Researcher: A binder for this site has to satisfy an exposed strand edge, cover the nonpolar faces of neighbouring helices and accommodate the charged residues around them. The target is a putative pre-16S rRNA nuclease from Phycisphaerae.

Target sequence: MRYLAIDLGDKRTGLAAGDSTTRIVTPLEVIEVPLAARAGEALLDAIARMIVEQWGEPPASGSELVVGLPLNMDETEGPRAKLVRTFGARIEARTGLKVHYQDERLSSAAADWLMARTGMTRGQKKAKRDALAAAAILADYLKSVAS

Starting minibinder, 68 residues: EKRIAYIFEINGKILAFMEAGPTEEQKKKTLEVLRELAKKNPDFTTTVYDKDTGEAKTINDVDDVFKQ

Modeller: All the structures and binding changes here are computed predictions, not laboratory measurements. Each round mutates the best binder so far, which we call the template.

Researcher: The first round is F8L. Binder Phe8, on strand 1, rests against target Ile24. What happens?

Modeller: The variant is predicted to bind much more weakly, and it has no reliable placement on the target. Leucine keeps the hydrophobic character, so the ring's size or shape may matter.

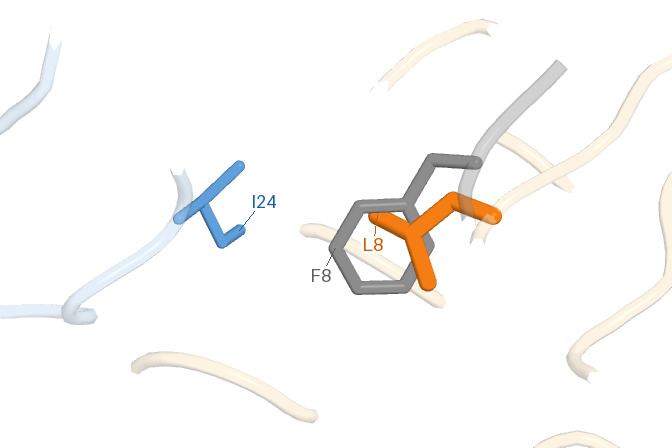
F8L beside target Ile24, with the old side chain gray, the new one orange and target residues blue. These views use one predicted model apiece and draw its polar contacts as dashes; the text counts only contacts that most of the models share.

Researcher: What about Y49E? Binder Tyr49, on strand 3, lies against target Trp113.

Modeller: That is predicted to be damaging. Glu49 hydrogen bonds to target Trp113 and forms a salt bridge with Arg117, but binder Ala5 leaves target Ala109 and Ala110, and binder Phe8 leaves target Ile24. The polar gains may not repay the lost nonpolar packing.

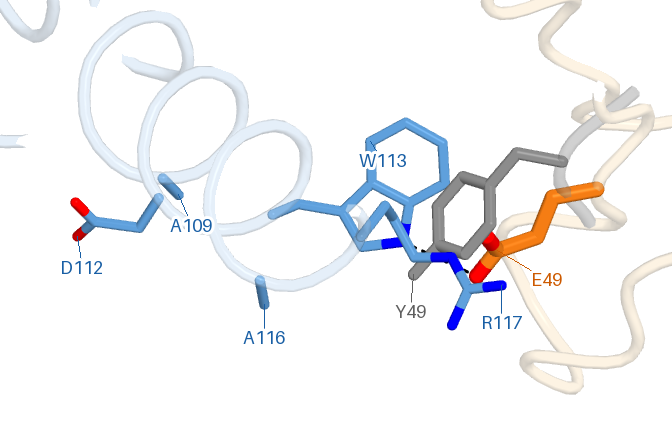
Y49E with target Ala109, Asp112, Trp113 and Arg117.

Researcher: A20G+Y49P changes that tyrosine along with binder Ala20, a loop residue whose backbone hydrogen bonds to target Arg23.

Modeller: Predicted binding is far weaker, with no dependable bound arrangement. Proline could disrupt the strand and glycine could loosen the loop, but their effects cannot be separated.

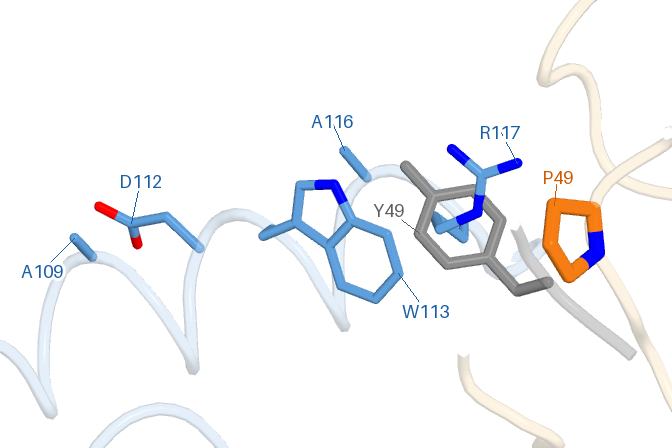
Y49P with target Ala109, Asp112, Trp113 and Arg117.

Researcher: Next is L15I, on strand 2. Binder Leu15 only grazes target Thr26 and Pro27.

Modeller: This variant is predicted to bind more tightly and becomes the template. Ile15 is just as peripheral, and binder Ala16 and Lys51 actually lose contacts, so the interface does not explain the gain. Beta-branched residues favor strands, and isoleucine may steady the one that pairs with the target.

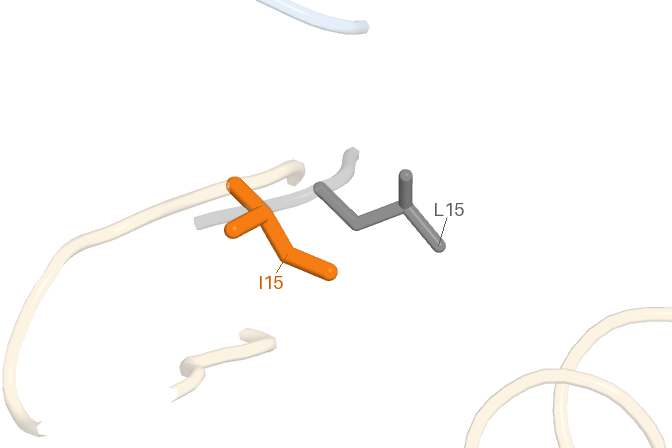
L15I, with no target residue near enough to draw.

Researcher: And K51M? Binder Lys51, in a loop, now touches target Trp113 and sits near the similarly charged Lys143.

Modeller: It is predicted to be tolerated, with no real gain, so lysine stays. Met51 meets target Ala109 and Ala110. The charge repulsion it removes apparently costs little.

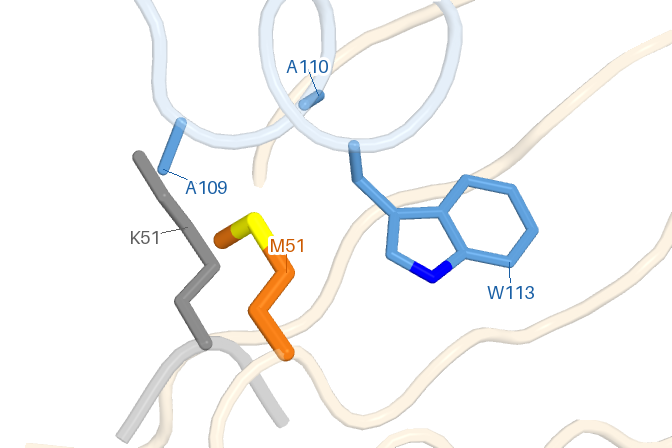
K51M with target Ala109, Ala110 and Trp113.

Researcher: How does F8K+A20H fare? In this template, binder Phe8 and Ala20 merely brush target Ile24 and Arg23, respectively.

Modeller: The pair is predicted to be severely damaging, leaving the binder's position uncertain. A charge replacing Phe8 might disturb the binder's own packing, though the histidine could also contribute.

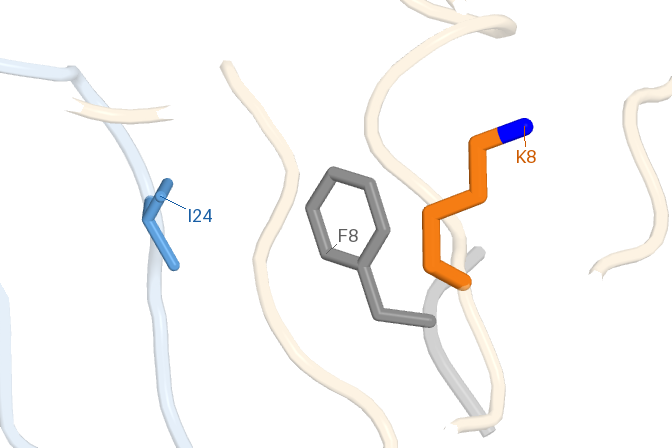
F8K near target Ile24, with the variant laid onto the earlier design's pose.

Researcher: T30A is in helix 1. Binder Thr30 hydrogen bonds to the backbone of target Thr22 and touches Ile24.

Modeller: Tighter binding is predicted, and T30A joins the template. Ala30 fits against target Thr22 and Ile24, and binder Leu34 now reaches Ile24 too. The smaller side chain probably lets the helix settle closer, outweighing the lost hydrogen bond.

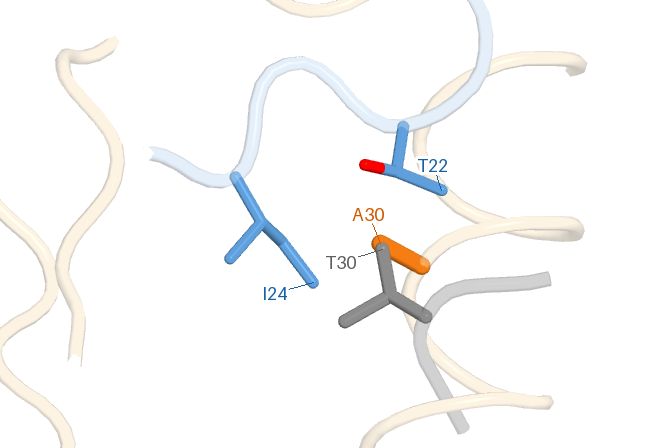
T30A with target Thr22 and Ile24.

Researcher: Then R3N+Q26L. Binder Arg3, in a loop, skims target Ala109. Binder Gln26, in helix 1, hydrogen bonds to the backbone of target Ser20 and contacts Arg23 and Ser147.

Modeller: This design is predicted to bind much more weakly. Asn3 has no lasting contact, and Leu26 lies against target Thr22. Binder Glu19 gains a salt bridge to target Lys143, but binder Ala20 and Gly21 lose their backbone hydrogen bonds to target Arg23. Releasing that loop may be the cost, whichever mutation causes it.

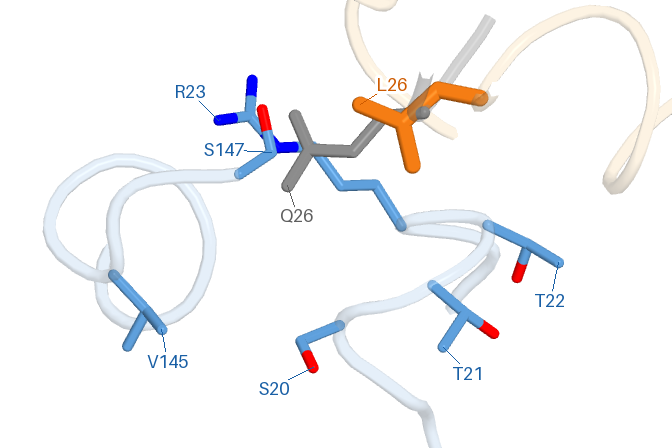
Q26L with target Ser20, Thr22, Arg23 and Ser147.

Researcher: What does Q26I do alone, replacing the same glutamine and its bond to target Ser20?

Modeller: Predicted binding is essentially unchanged, and the template keeps Gln26. Ile26 contacts target Thr22 and Arg23. Binder Ala20 loses its bond to that arginine, while Gly21 holds on. Nonpolar packing seems able to stand in for the glutamine's hydrogen bond here.

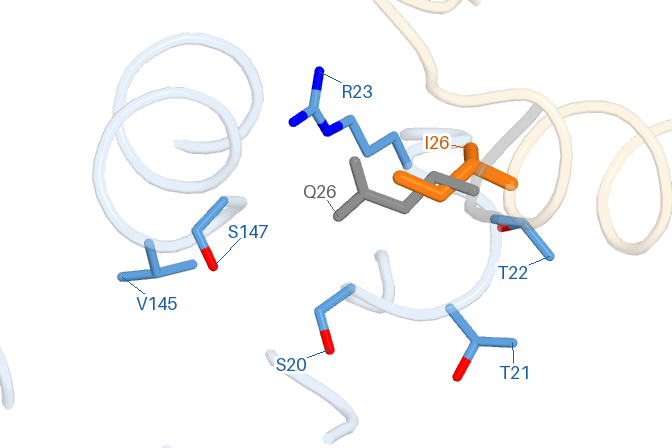
Q26I with target Ser20, Thr22, Arg23 and Ser147.

Researcher: A16Y+Q26Y changes that glutamine together with binder Ala16, on strand 2, which lightly touches target Ile24 through Pro27.

Modeller: The combination is predicted to be highly damaging, and no trustworthy complex emerges. Either bulky ring might crowd the target's strand or the loop before it.

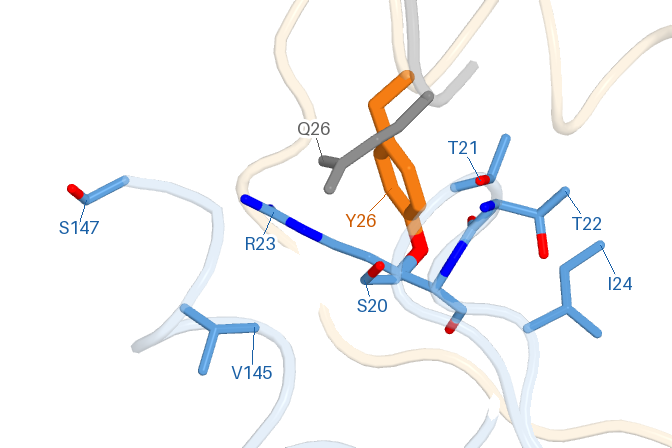
Q26Y with target Ser20 through Ile24, Val145 and Ser147.

Researcher: What about I4V? Binder Ile4, on strand 1, makes only glancing contact with target Ala109.

Modeller: It is predicted to be tolerated, without an advantage, and is not kept. Val4 sits just as lightly on that alanine, suggesting the missing methyl group does little for the interface.

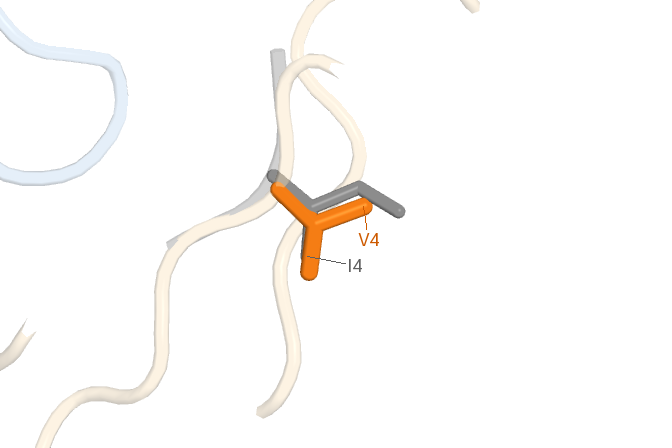
I4V, with no target residue close enough to show.

Researcher: Next, R3K+A30I. Binder Arg3 is at the fringe of target Ala109, and binder Ala30 sits against target Thr22 and Ile24.

Modeller: Much weaker binding is predicted. Lys3 remains peripheral. Ile30 keeps target Thr22, but both it and binder Leu34 lose target Ile24, and binder Met18 loses target Arg23. The larger residue plausibly props the helix away, which fits alanine's advantage over threonine, although A30I is not isolated here.

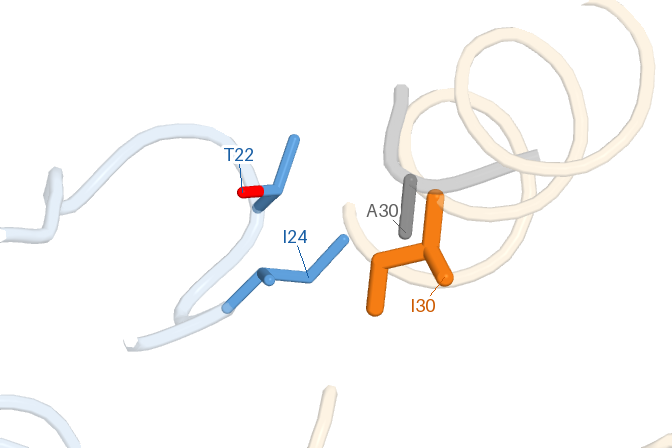
A30I with target Thr22 and Ile24.

Researcher: G21E+P22K alters the binder's loop. Its Gly21 backbone hydrogen bonds to target Arg23, which its Pro22 just brushes.

Modeller: The variant is predicted to bind more weakly. Glu21 touches target Arg23 without the backbone bond or a salt bridge, and Lys22 finds no stable partner. Binder Met18 and Ala20 also lose their hold on that arginine. Glycine and proline may give the loop a shape that the replacements cannot maintain.

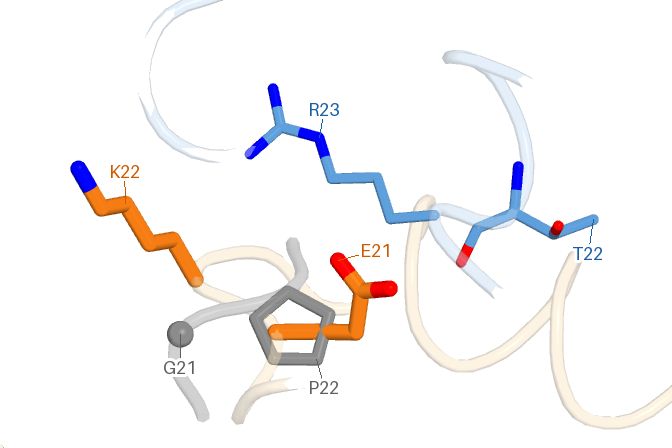
G21E+P22K with target Thr22 and Arg23, the old binder laid onto the new pose.

Researcher: And F17Y+Y49L? Binder Phe17, on strand 2, pairs backbone to backbone with target Val25 and contacts Val25, Ala110, Ala135, Ala136 and Ala139. Binder Tyr49 touches target Ala109 and Trp113.

Modeller: Together they are predicted to be advantageous, and both enter the template. Tyr17 keeps the backbone pairing and lies across target Leu132, Ala135, Ala136 and Ala139. Leu49 covers target Ala109 and Ala110, and binder Glu19 gains a salt bridge to target Lys143. The pair may fit these alanine-rich helices better, but neither mutation can take the credit alone.

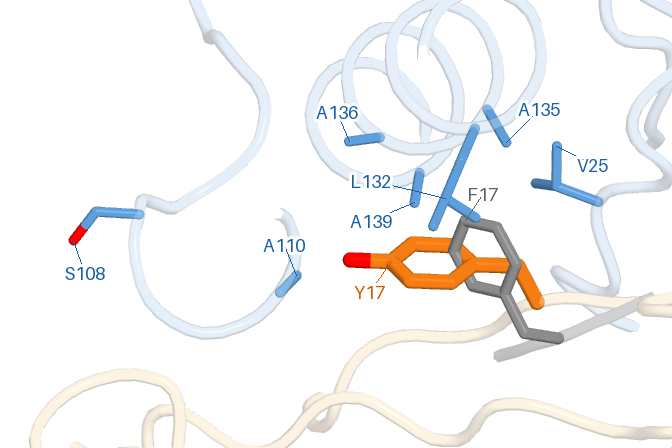
F17Y with target Val25, Ala110, Leu132, Ala135, Ala136 and Ala139.

Researcher: What about M18A+K51M? Binder Met18, on strand 2, lies along target Arg23 and Ile24. Binder Lys51 now touches target Ser107, still near Lys143.

Modeller: They are predicted to be strongly damaging. Ala18 hardly reaches the methionine's partners, Met51 moves to target Trp113, and binder Thr47 loses that tryptophan. Since K51M is neutral on an earlier template, losing the long Met18 side chain is the likelier cause.

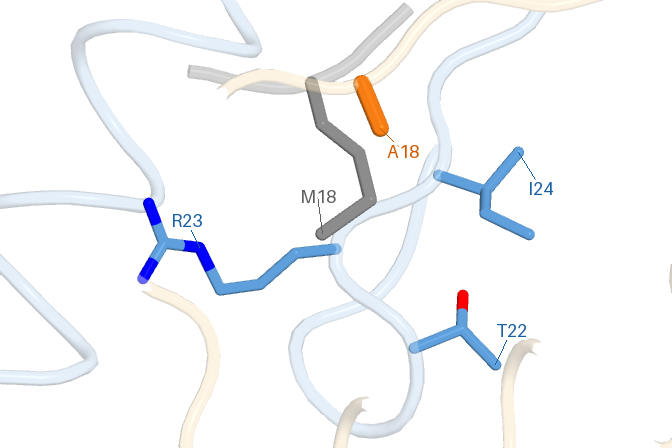
M18A with target Thr22, Arg23 and Ile24.

Researcher: Now I14L+Q26I. Binder Ile14, on strand 2, touches target Trp113 and Leu132. Binder Gln26 still bonds to target Ser20 and contacts Arg23.

Modeller: Weaker binding is predicted. Leu14 keeps target Leu132 but trades Trp113 for Pro27 and Ala131, while Ile26 meets target Thr22 and Arg23. Given the earlier tolerance of Q26I, I suspect the lost branching or tryptophan contact at position 14, though the template has changed since.

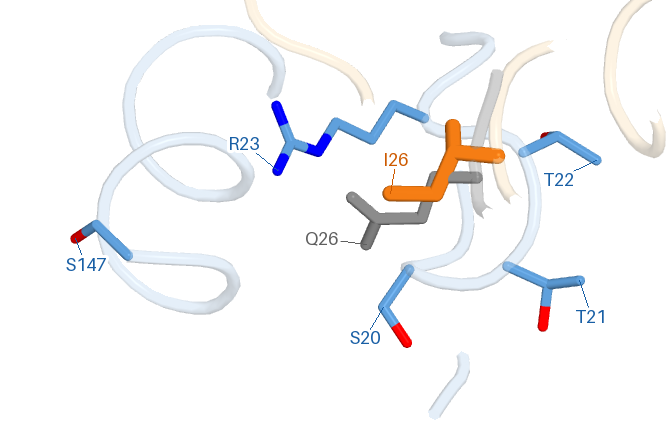
Q26I with target Ser20 through Arg23 and Ser147.

Researcher: F8L+Q26I pairs the same glutamine change with one at binder Phe8, which now has no consistent target contact.

Modeller: This variant is predicted to bind far more weakly. Leu8 also stays off the target, and Ile26 again meets target Thr22 and Arg23, but binder Met18 and Gly21 lose their contacts with that arginine. F8L is damaging alone in the first round too, so Phe8 may support the binding surface from within the binder.

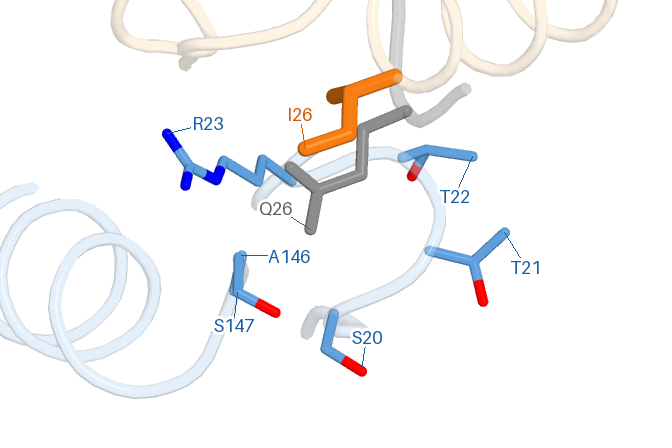
Q26I beside target Ser20, Thr21, Thr22, Arg23 and Ser147.

Researcher: What happens with L34K+K51R? Binder Leu34, in helix 1, rests on target Ile24, and binder Lys51 sits by target Ser107 and Lys143.

Modeller: The pair is predicted to be very damaging. Arg51 forms a salt bridge with target Asp140, but Lys34 leaves the target. The salt bridge from binder Glu19 disappears, as do the contacts of binder Met18 and Gly21 with target Arg23. A new ion pair probably cannot offset these losses, though the blame cannot be divided.

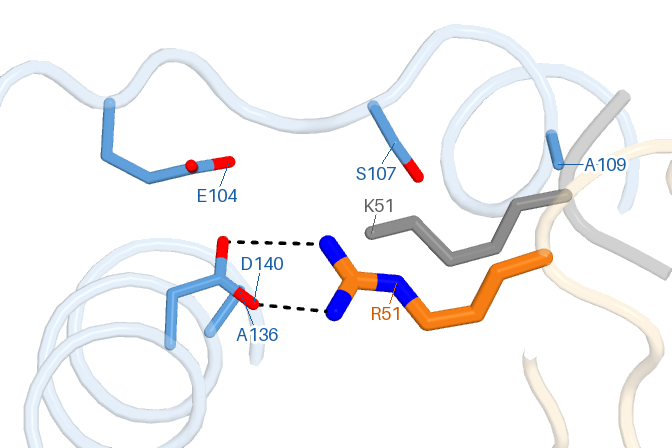
K51R with target Glu104, Ser107, Ala109, Ala136 and Asp140.

Researcher: Which design is best overall?

Modeller: The one carrying L15I+F17Y+T30A+Y49L. It is predicted to bind much more tightly than the start, with a confidently modelled interface.

Final sequence: EKRIAYIFEINGKIIAYMEAGPTEEQKKKALEVLRELAKKNPDFTTTVLDKDTGEAKTINDVDDVFKQ

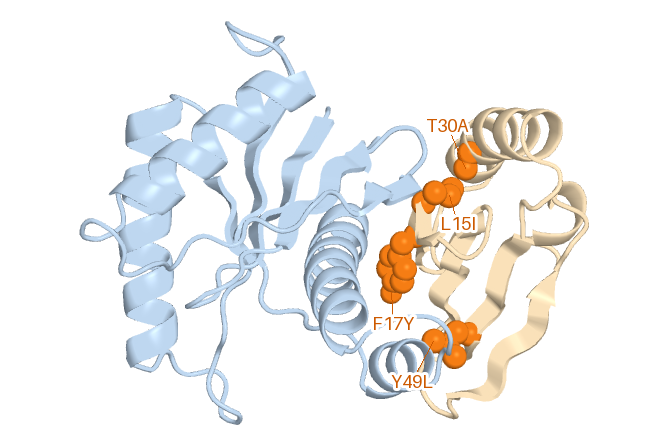
The final complex, with the target pale blue, the binder pale orange and side chains that differ from the start as orange spheres.

Researcher: So what does this target want from a binder?

Modeller: The predictions favor a binder strand paired with target Val25, with an aromatic residue at position 17 covering the helix around target Ala136. Isoleucine is favored at binder position 15, and probably at 14. Binder Ile7, Ile14 and Thr47 gather around target Trp113, while binder Leu49 covers target Ala109 and Ala110. At the edges, binder Glu9 and Glu19 pair with target Arg117 and Lys143.

Around target Ile24, they favor hydrophobic side chains at binder positions 18, 33 and 34, with a small alanine at 30. The binder's Gly21 and Pro22 suit the loop beside target Arg23, and its Phe8 is worth keeping even without direct contact. Position 26 takes glutamine, or isoleucine in at least one setting.

They argue against glutamate at binder position 49 and, less certainly because the mutations come in pairs, against proline there, bulk at 16 or 30, a short side chain at 18, and charge at 8 or 34. They do not favor gaining a salt bridge at the expense of nonpolar packing.